Mutating a nanobody against a polymerase beta nucleotidyltransferase domain-containing protein

The target is a polymerase beta nucleotidyltransferase domain-containing protein, or possibly one domain of it: MINENEKQIIITWAKKFNVRELFVFGSSLEKGSDANDIDLAVRGISPGDFFDFQGKLLRFLSKPVDVINLANKSGFTEAIEKNGVKIYEHTA

The starting nanobody, numbered sequentially along the chain, is: QVQLVESGGGLVQAGGSLRLSCAVSGRISDDYVAGWFRQAPGKEREFVATIDRISGDTLYADSVKGRFTISRDTAKNMVFLQMNSLKIEDTALYYCAVHEITYDILRRRPRYYDYWGQGTQVTVSS

Co-folded model of the target and the binder:
Amino acid sequence: MINENEKQIIITWAKKFNVRELFVFGSSLEKGSDANDIDLAVRGISPGDFFDFQGKLLRFLSKPVDVINLANKSGFTEAIEKNGVKIYEHTA
Amino acid sequence: QVQLVESGGGLVQAGGSLRLSCAVSGRISDDYVAGWFRQAPGKEREFVATIDRISGDTLYADSVKGRFTISRDTAKNMVFLQMNSLKIEDTALYYCAVHEITYDILRRRPRYYDYWGQGTQVTVSS
Repeated sequence: MINENEKQIIITWAKKFNVRELFVFGSSLEKGSDANDIDLAVRGISPGDFFDFQGKLLRFLSKPVDVINLANKSGFTEAIEKNGVKIYEHTA
Repeated sequence: QVQLVESGGGLVQAGGSLRLSCAVSGRISDDYVAGWFRQAPGKEREFVATIDRISGDTLYADSVKGRFTISRDTAKNMVFLQMNSLKIEDTALYYCAVHEITYDILRRRPRYYDYWGQGTQVTVSS
């Protein structure tokens, strides 16, 4: 489960990279999870910027971070959108 | 043993400035991200600013952007927070924090170690 400081750091980087939407999914949503990873999914970021964004999160967060780019539709990305929690969306 | 020692806190009038320092010592790699966090009474600890020691990349909370500047001295292993245009709402206990980044070759993933200082009080008066 991500804490408020981790959330603020994630959202601040998402803003800097002009990410459209950002979700938390998987074990990061579970209270008492043994997994110490942060699982995120993003929409609205270019492929080149995506790797830079992931790199910033890996550097600036105190846990391993897995980031999924929602640009490619699959059963996995559809499950993330259905079951994940949106924590950031760029407002127009 | 890693030790973080903050200094530079104190009482200051609104609109004034303070410079916080954090000395990082002990058995730590050169590969860390350092930052400042703050906690006002009755509130949750909040992110203020962070800096990647290696790249110099910085990140600021929206509430302090344009007023606060984080920097580091890599030779002296120090991290600084220049706080300008201080507001009453900046009153808080300010913590230096560092997370050391290493690579776990067996698991092929980064591993993180977190260290926190005891905090230094900043009080902004009207």

All structures here are computed, and every change in binding is a prediction drawn from the modelled interface, not a measurement.

The first mutant carries p.His99Gly in the nanobody's CDR3. In the parent, His99 hydrogen-bonds to the backbone of the target's Arg59 and Leu61 and rests against Phe60, Leu61 and Ser62. Predicted affinity decreases sharply. No reliable complex emerges, perhaps because glycine both removes the side chain and loosens the base of the loop.

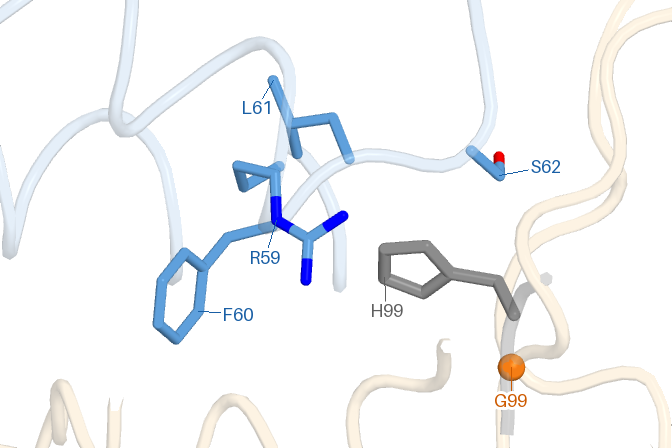
The p.His99Gly site, with the old side chain in gray, the new residue in orange and target residues Arg59, Phe60, Leu61 and Ser62 in blue. Dashes in these pictures mark polar contacts in a single prediction; the description keeps to bonds found in a majority of the models.

Also in CDR3, p.Ile101Ala shortens a side chain that lies against the target's Arg59. This mutant is expected to be a weaker binder. Its placement is uncertain, but a lone methyl group probably covers too little of the arginine's aliphatic stem.

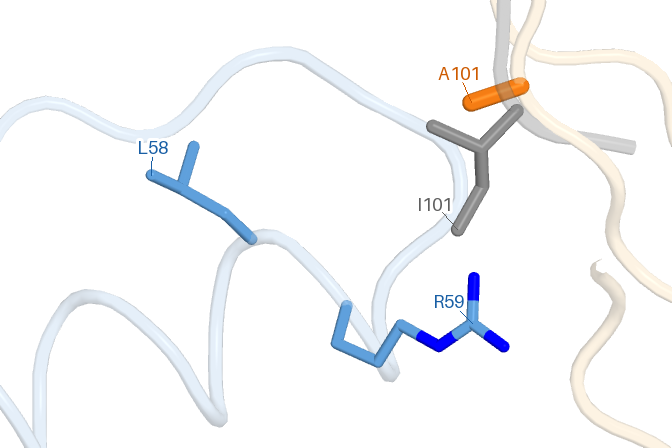
The p.Ile101Ala site beside target residues Leu58 and Arg59.

Further along the loop, p.Tyr112Gln replaces a tyrosine that hydrogen-bonds to the backbone of the target's Leu58 and lies along the stretch from Leu61 to Pro64. The mutant is predicted to bind far more weakly, and it has no convincing binding mode. Glutamine can form hydrogen bonds, but presumably lacks the reach and flat surface of the phenol.

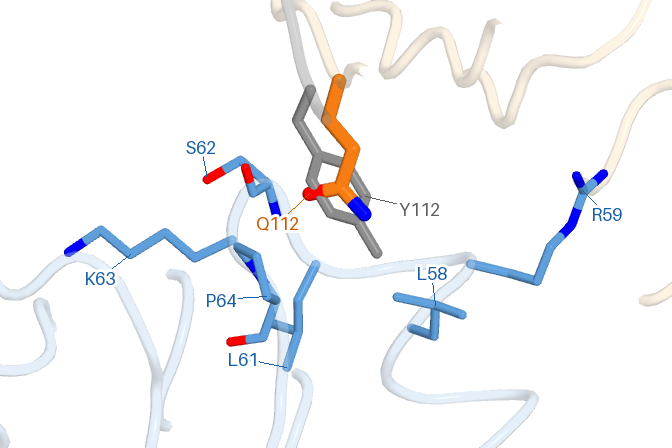
The p.Tyr112Gln site with target residues Leu58, Arg59 and Leu61 to Pro64.

With p.Ile101Glu, an acid takes the place of the isoleucine touching the target's Arg59. Predicted affinity decreases. A salt bridge might seem possible, yet no dependable pose results. The nanobody's Asp31 and Asp52 already pair with that arginine, so a third carboxylate may add little while costing nonpolar contact.

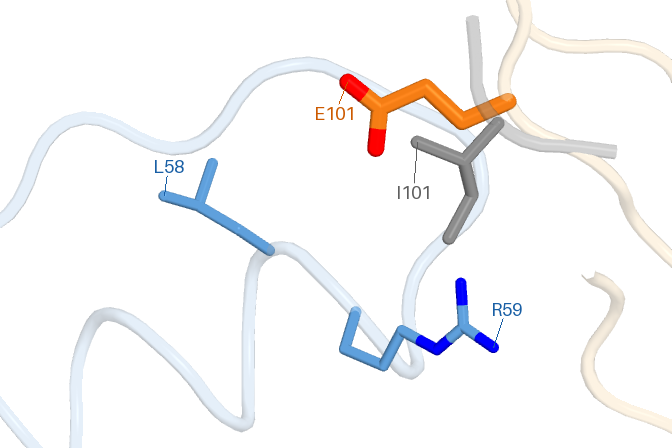
The p.Ile101Glu site near the target's Leu58 and Arg59.

The mutation p.Tyr112Ala removes both the ring that covers the target's Leu61 to Pro64 and the hydroxyl that reaches Leu58. A much weaker binder is expected, again without a settled position on the target. Together with the glutamine result, this suggests that the tyrosine anchors CDR3.

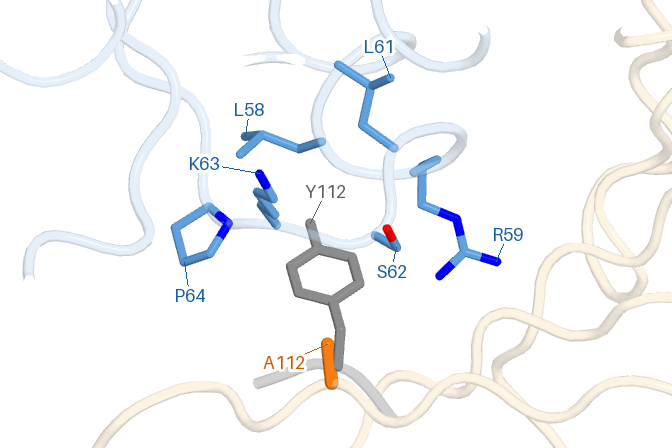
The p.Tyr112Ala mutant laid onto the parent's pose, with target residues Leu58, Arg59 and Leu61 to Pro64.

In CDR1, p.Val33Glu changes a small hydrophobic residue that touches the target's helical Phe60. Predicted affinity drops steeply. The complex cannot be modelled with confidence, but a longer, charged side chain is likely a poor match for a snug spot beside a phenyl ring.

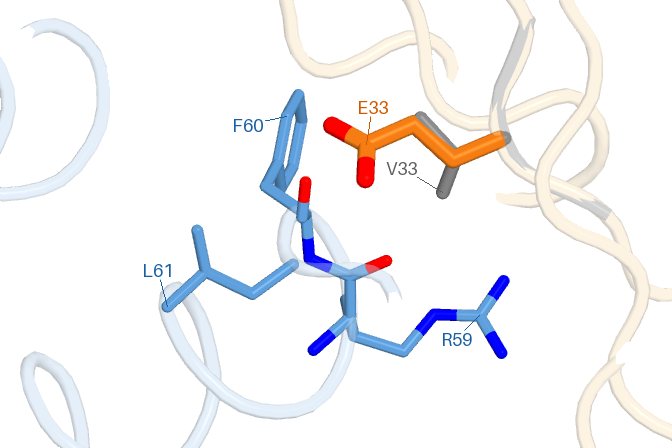
The p.Val33Glu mutant superimposed on the parent's pose, near the target's Arg59, Phe60 and Leu61.

The mutation p.Val33Leu keeps that neighbor of the target's Phe60 hydrophobic and adds one carbon. This mutant, too, is predicted to bind much more weakly, with no credible pose. Hydrophobicity alone is apparently not enough, and valine's short, beta-branched shape may be what fits.

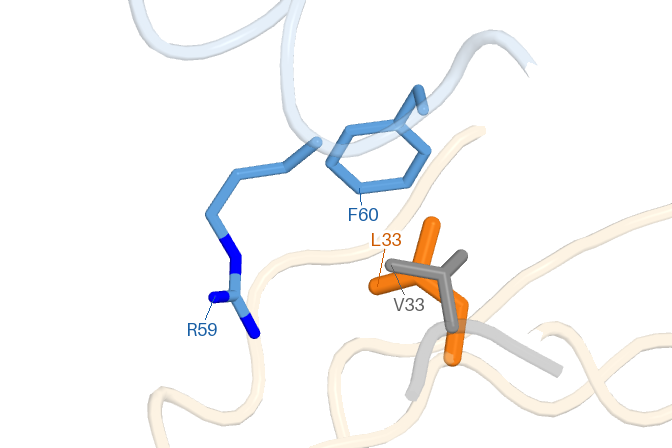
The p.Val33Leu site next to target residues Arg59 and Phe60.

In CDR2, p.Thr50Leu replaces a threonine that also contacts the target's Phe60. Predicted affinity increases, and this mutant becomes the parent. Leu50 keeps Phe60 and reaches the target's Ile9 as well, plausibly filling a hydrophobic gap between two helices. The nanobody's framework contacts shift too: Arg45 gains a backbone hydrogen bond to the target's Asn5, while Phe47 loses one to Gln8.

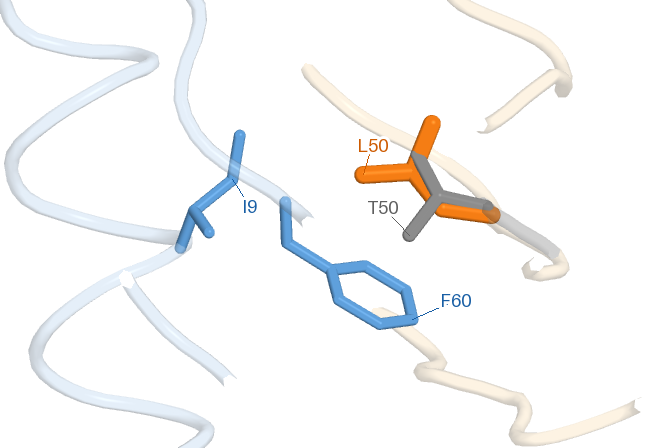
The p.Thr50Leu site with the target's Ile9 and Phe60.

Next door, p.Ile51Val trims a residue that only grazes the target's Phe60. Predicted affinity is essentially unchanged, so the parent stays. Val51 makes no persistent contact with the target, as would suit a side chain facing mostly into the nanobody.

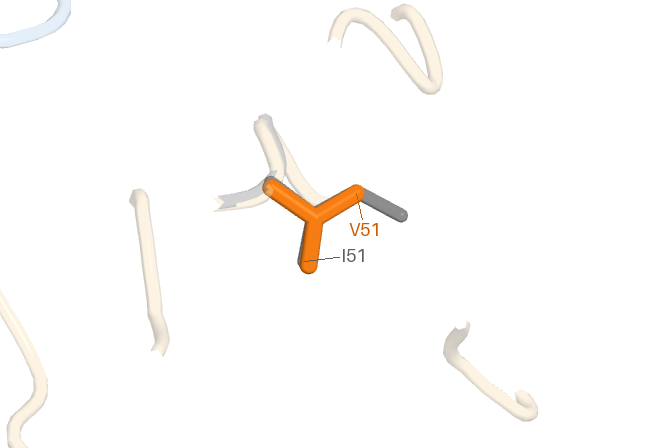
The p.Ile51Val site, with no target residue close enough to draw.

The mutation p.Asp52Arg reverses the charge of a CDR2 residue that forms a salt bridge with the target's Arg59 and leans on Phe60. The mutant is expected to be a far weaker binder. No trustworthy complex is found, most likely because an attractive pair gives way to two positive charges in a confined space.

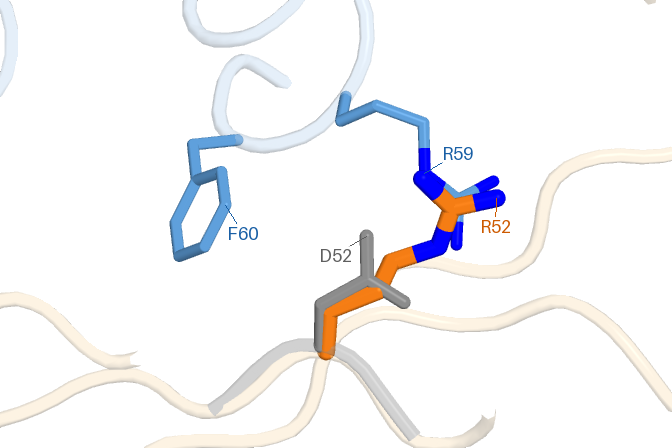
The p.Asp52Arg mutant laid onto the parent's pose, beside the target's Arg59 and Phe60.

Back in CDR3, p.His99Tyr enlarges the histidine, which in the current parent just rests against the target's Ser62. The mutant is predicted to bind about as tightly as the parent and is not kept. Tyr99 touches the target's Phe60, Leu61 and Ser62, so there seems to be room for a larger ring, but the extra contact brings no evident benefit.

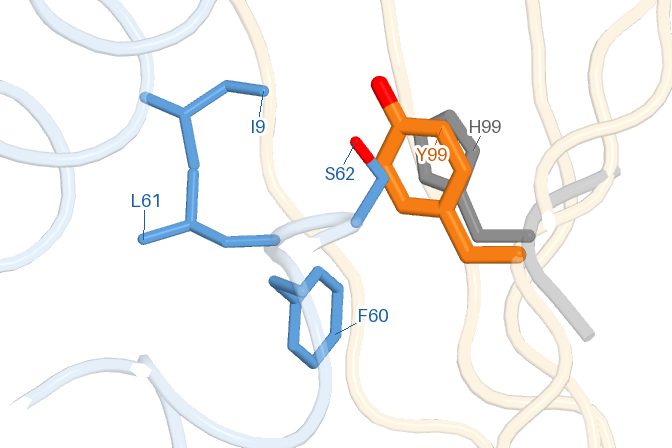
The p.His99Tyr site among target residues Ile9, Phe60, Leu61 and Ser62.

In CDR1, p.Tyr32His alters a residue that brushes the target's Arg59. Predicted affinity holds steady, and the parent is retained. His32 makes the same glancing contact, and the nanobody's Tyr112 gains contact with the target's Leu61. Position 32 appears to be peripheral.

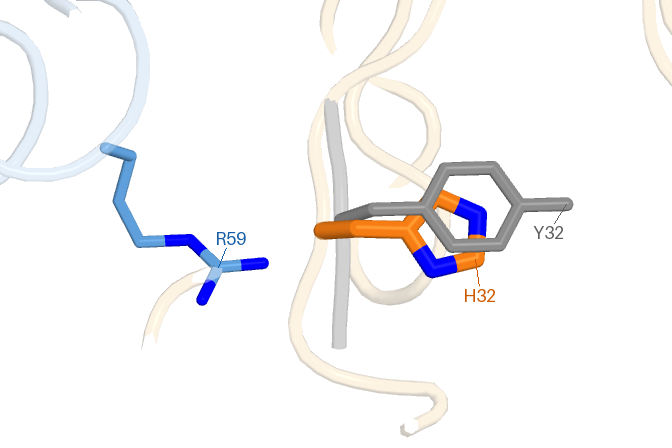
The p.Tyr32His site near the target's Arg59.

With p.Val33Phe, an aromatic ring replaces the valine, which in this parent touches both Arg59 and Phe60 of the target. Predicted affinity decreases greatly, and the nanobody finds no well-defined placement. All three replacements are larger than valine, so crowding is the simplest shared explanation.

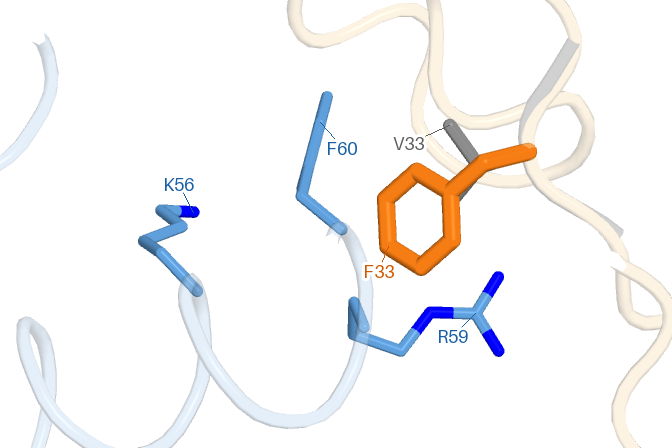
The p.Val33Phe mutant superimposed on the parent's pose, with the target's Lys56, Arg59 and Phe60.

The mutation p.His99Met swaps the imidazole lying against the target's Ser62 for a flexible, nonpolar chain. The mutant is expected to bind much as the parent does and is set aside. Met99 only skims the target's Phe60 and Ser62, suggesting that the histidine ring is dispensable in this background.

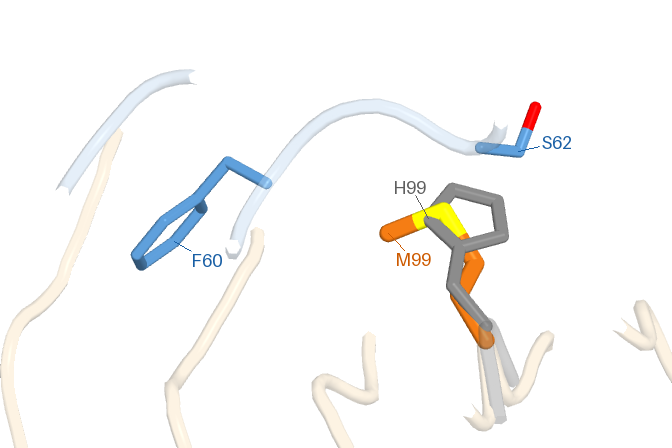
The p.His99Met site beside target residues Phe60 and Ser62.

Elsewhere in CDR3, p.Pro110Ile replaces a proline that has no lasting contact with the target. This mutant is predicted to bind more tightly and takes over as the parent. Ile110 makes no lasting contact either, so the contacts do not explain the gain. Releasing proline's backbone constraint may let the loop settle differently.

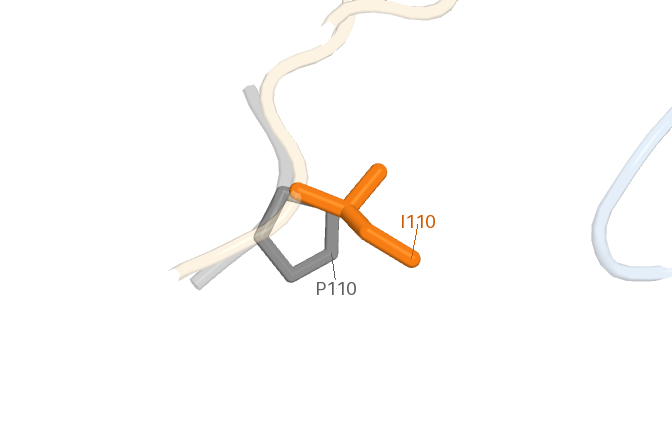
The p.Pro110Ile site, with no target residue near enough to show.

In CDR2, p.Leu59Phe enlarges a leucine nestled among the target's Ile9, Thr12, Trp13, Lys16 and Phe60. A far weaker binder is expected. No reliable pose remains, and the likely reason is that a broad, rigid ring cannot fit the hollow that leucine fills.

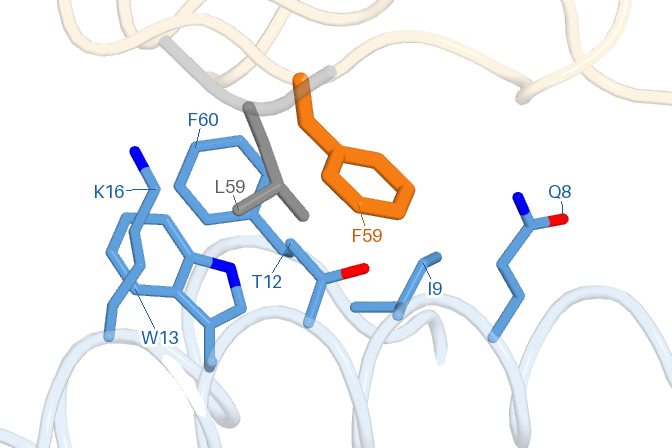
The p.Leu59Phe site surrounded by the target's Gln8, Ile9, Thr12, Trp13, Lys16 and Phe60.

The mutation p.Ile101Met puts an unbranched hydrophobic chain where isoleucine meets the target's Arg59. Predicted affinity decreases. Met101 still touches Arg59, but the nanobody's Tyr112 loses its hydrogen bond to the backbone of the target's Leu58. Since alanine and glutamate also fall short, isoleucine's branched shape may help hold CDR3 in register.

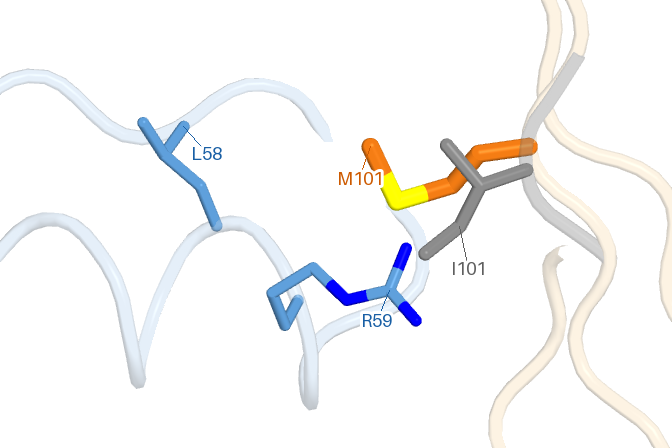
The p.Ile101Met site with target residues Leu58 and Arg59.

With p.His99Asn, a small amide replaces the histidine, which by now makes only faint contact with the target's Phe60 and Ser62. The mutant is expected to be a stronger binder and becomes the parent. Asn99 sits against Ser62, and the nanobody's Tyr112 picks up contact with the target's Leu61. A compact polar group may let the loop seat better than the bulkier residues do, without glycine's floppiness.

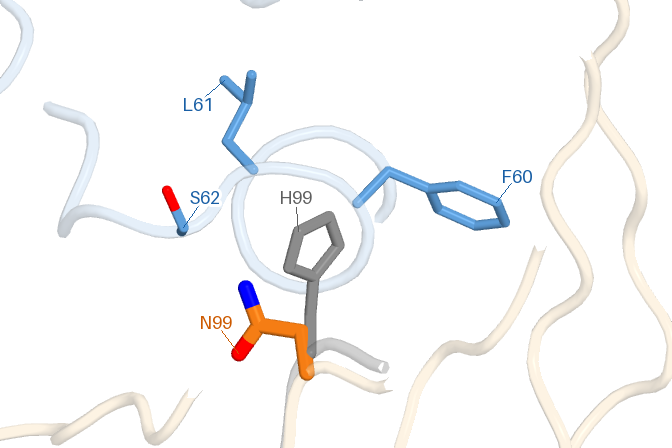
The p.His99Asn site beside the target's Phe60, Leu61 and Ser62.

In CDR1, p.Asp31Asn neutralizes an aspartate that forms a salt bridge with the target's Arg59. Predicted affinity hardly moves, and the mutation is not carried forward. Asn31 hydrogen-bonds to the same arginine, which seems sufficient, perhaps because the nanobody's Asp52 still supplies a countercharge.

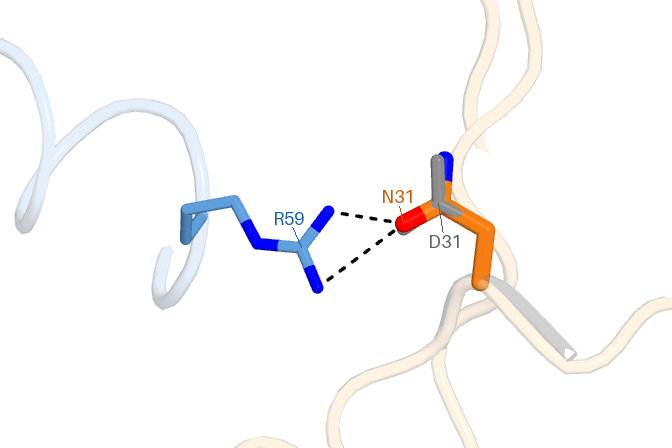
The p.Asp31Asn site facing the target's Arg59.

The best design combines p.Thr50Leu, p.Pro110Ile and p.His99Asn. Its interface is modelled with confidence, and it is predicted to bind far more tightly than the starting nanobody: QVQLVESGGGLVQAGGSLRLSCAVSGRISDDYVAGWFRQAPGKEREFVALIDRISGDTLYADSVKGRFTISRDTAKNMVFLQMNSLKIEDTALYYCAVNEITYDILRRRIRYYDYWGQGTQVTVSS

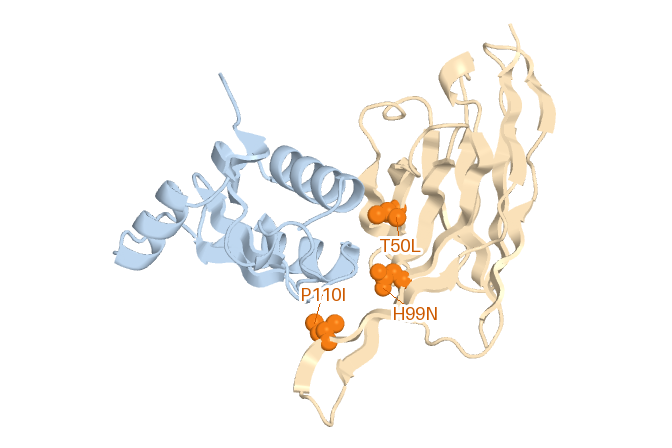
The whole final complex, with the target in pale blue, the nanobody in pale orange and the side chains that differ from the start as orange spheres.

For this target, the predictions favor closely fitted aliphatic side chains around its Phe60 and the neighboring helical face bearing Ile9, Thr12 and Trp13. On the nanobody, that means a small valine at position 33 and leucines at 50 and 59. The target's Arg59 is best met by aspartate at 52, isoleucine at 101, and either aspartate or asparagine at 31. The nanobody's Asp57 and Asp62 also pair with the target's Lys56 and Lys15, and its framework contacts Asn5, although none of these positions was varied.

Along the target's loop from Leu61 to Pro64, the predictions favor tyrosine at nanobody position 112, which also hydrogen-bonds to the backbone of the target's Leu58, and a compact asparagine at 99. Isoleucine is preferred to proline at 110, apparently indirectly, while 32 and 51 tolerate the modest changes tried. The predictions argue against extra bulk at 33 or 59, arginine at 52, glycine at 99, and giving up either Ile101 or Tyr112.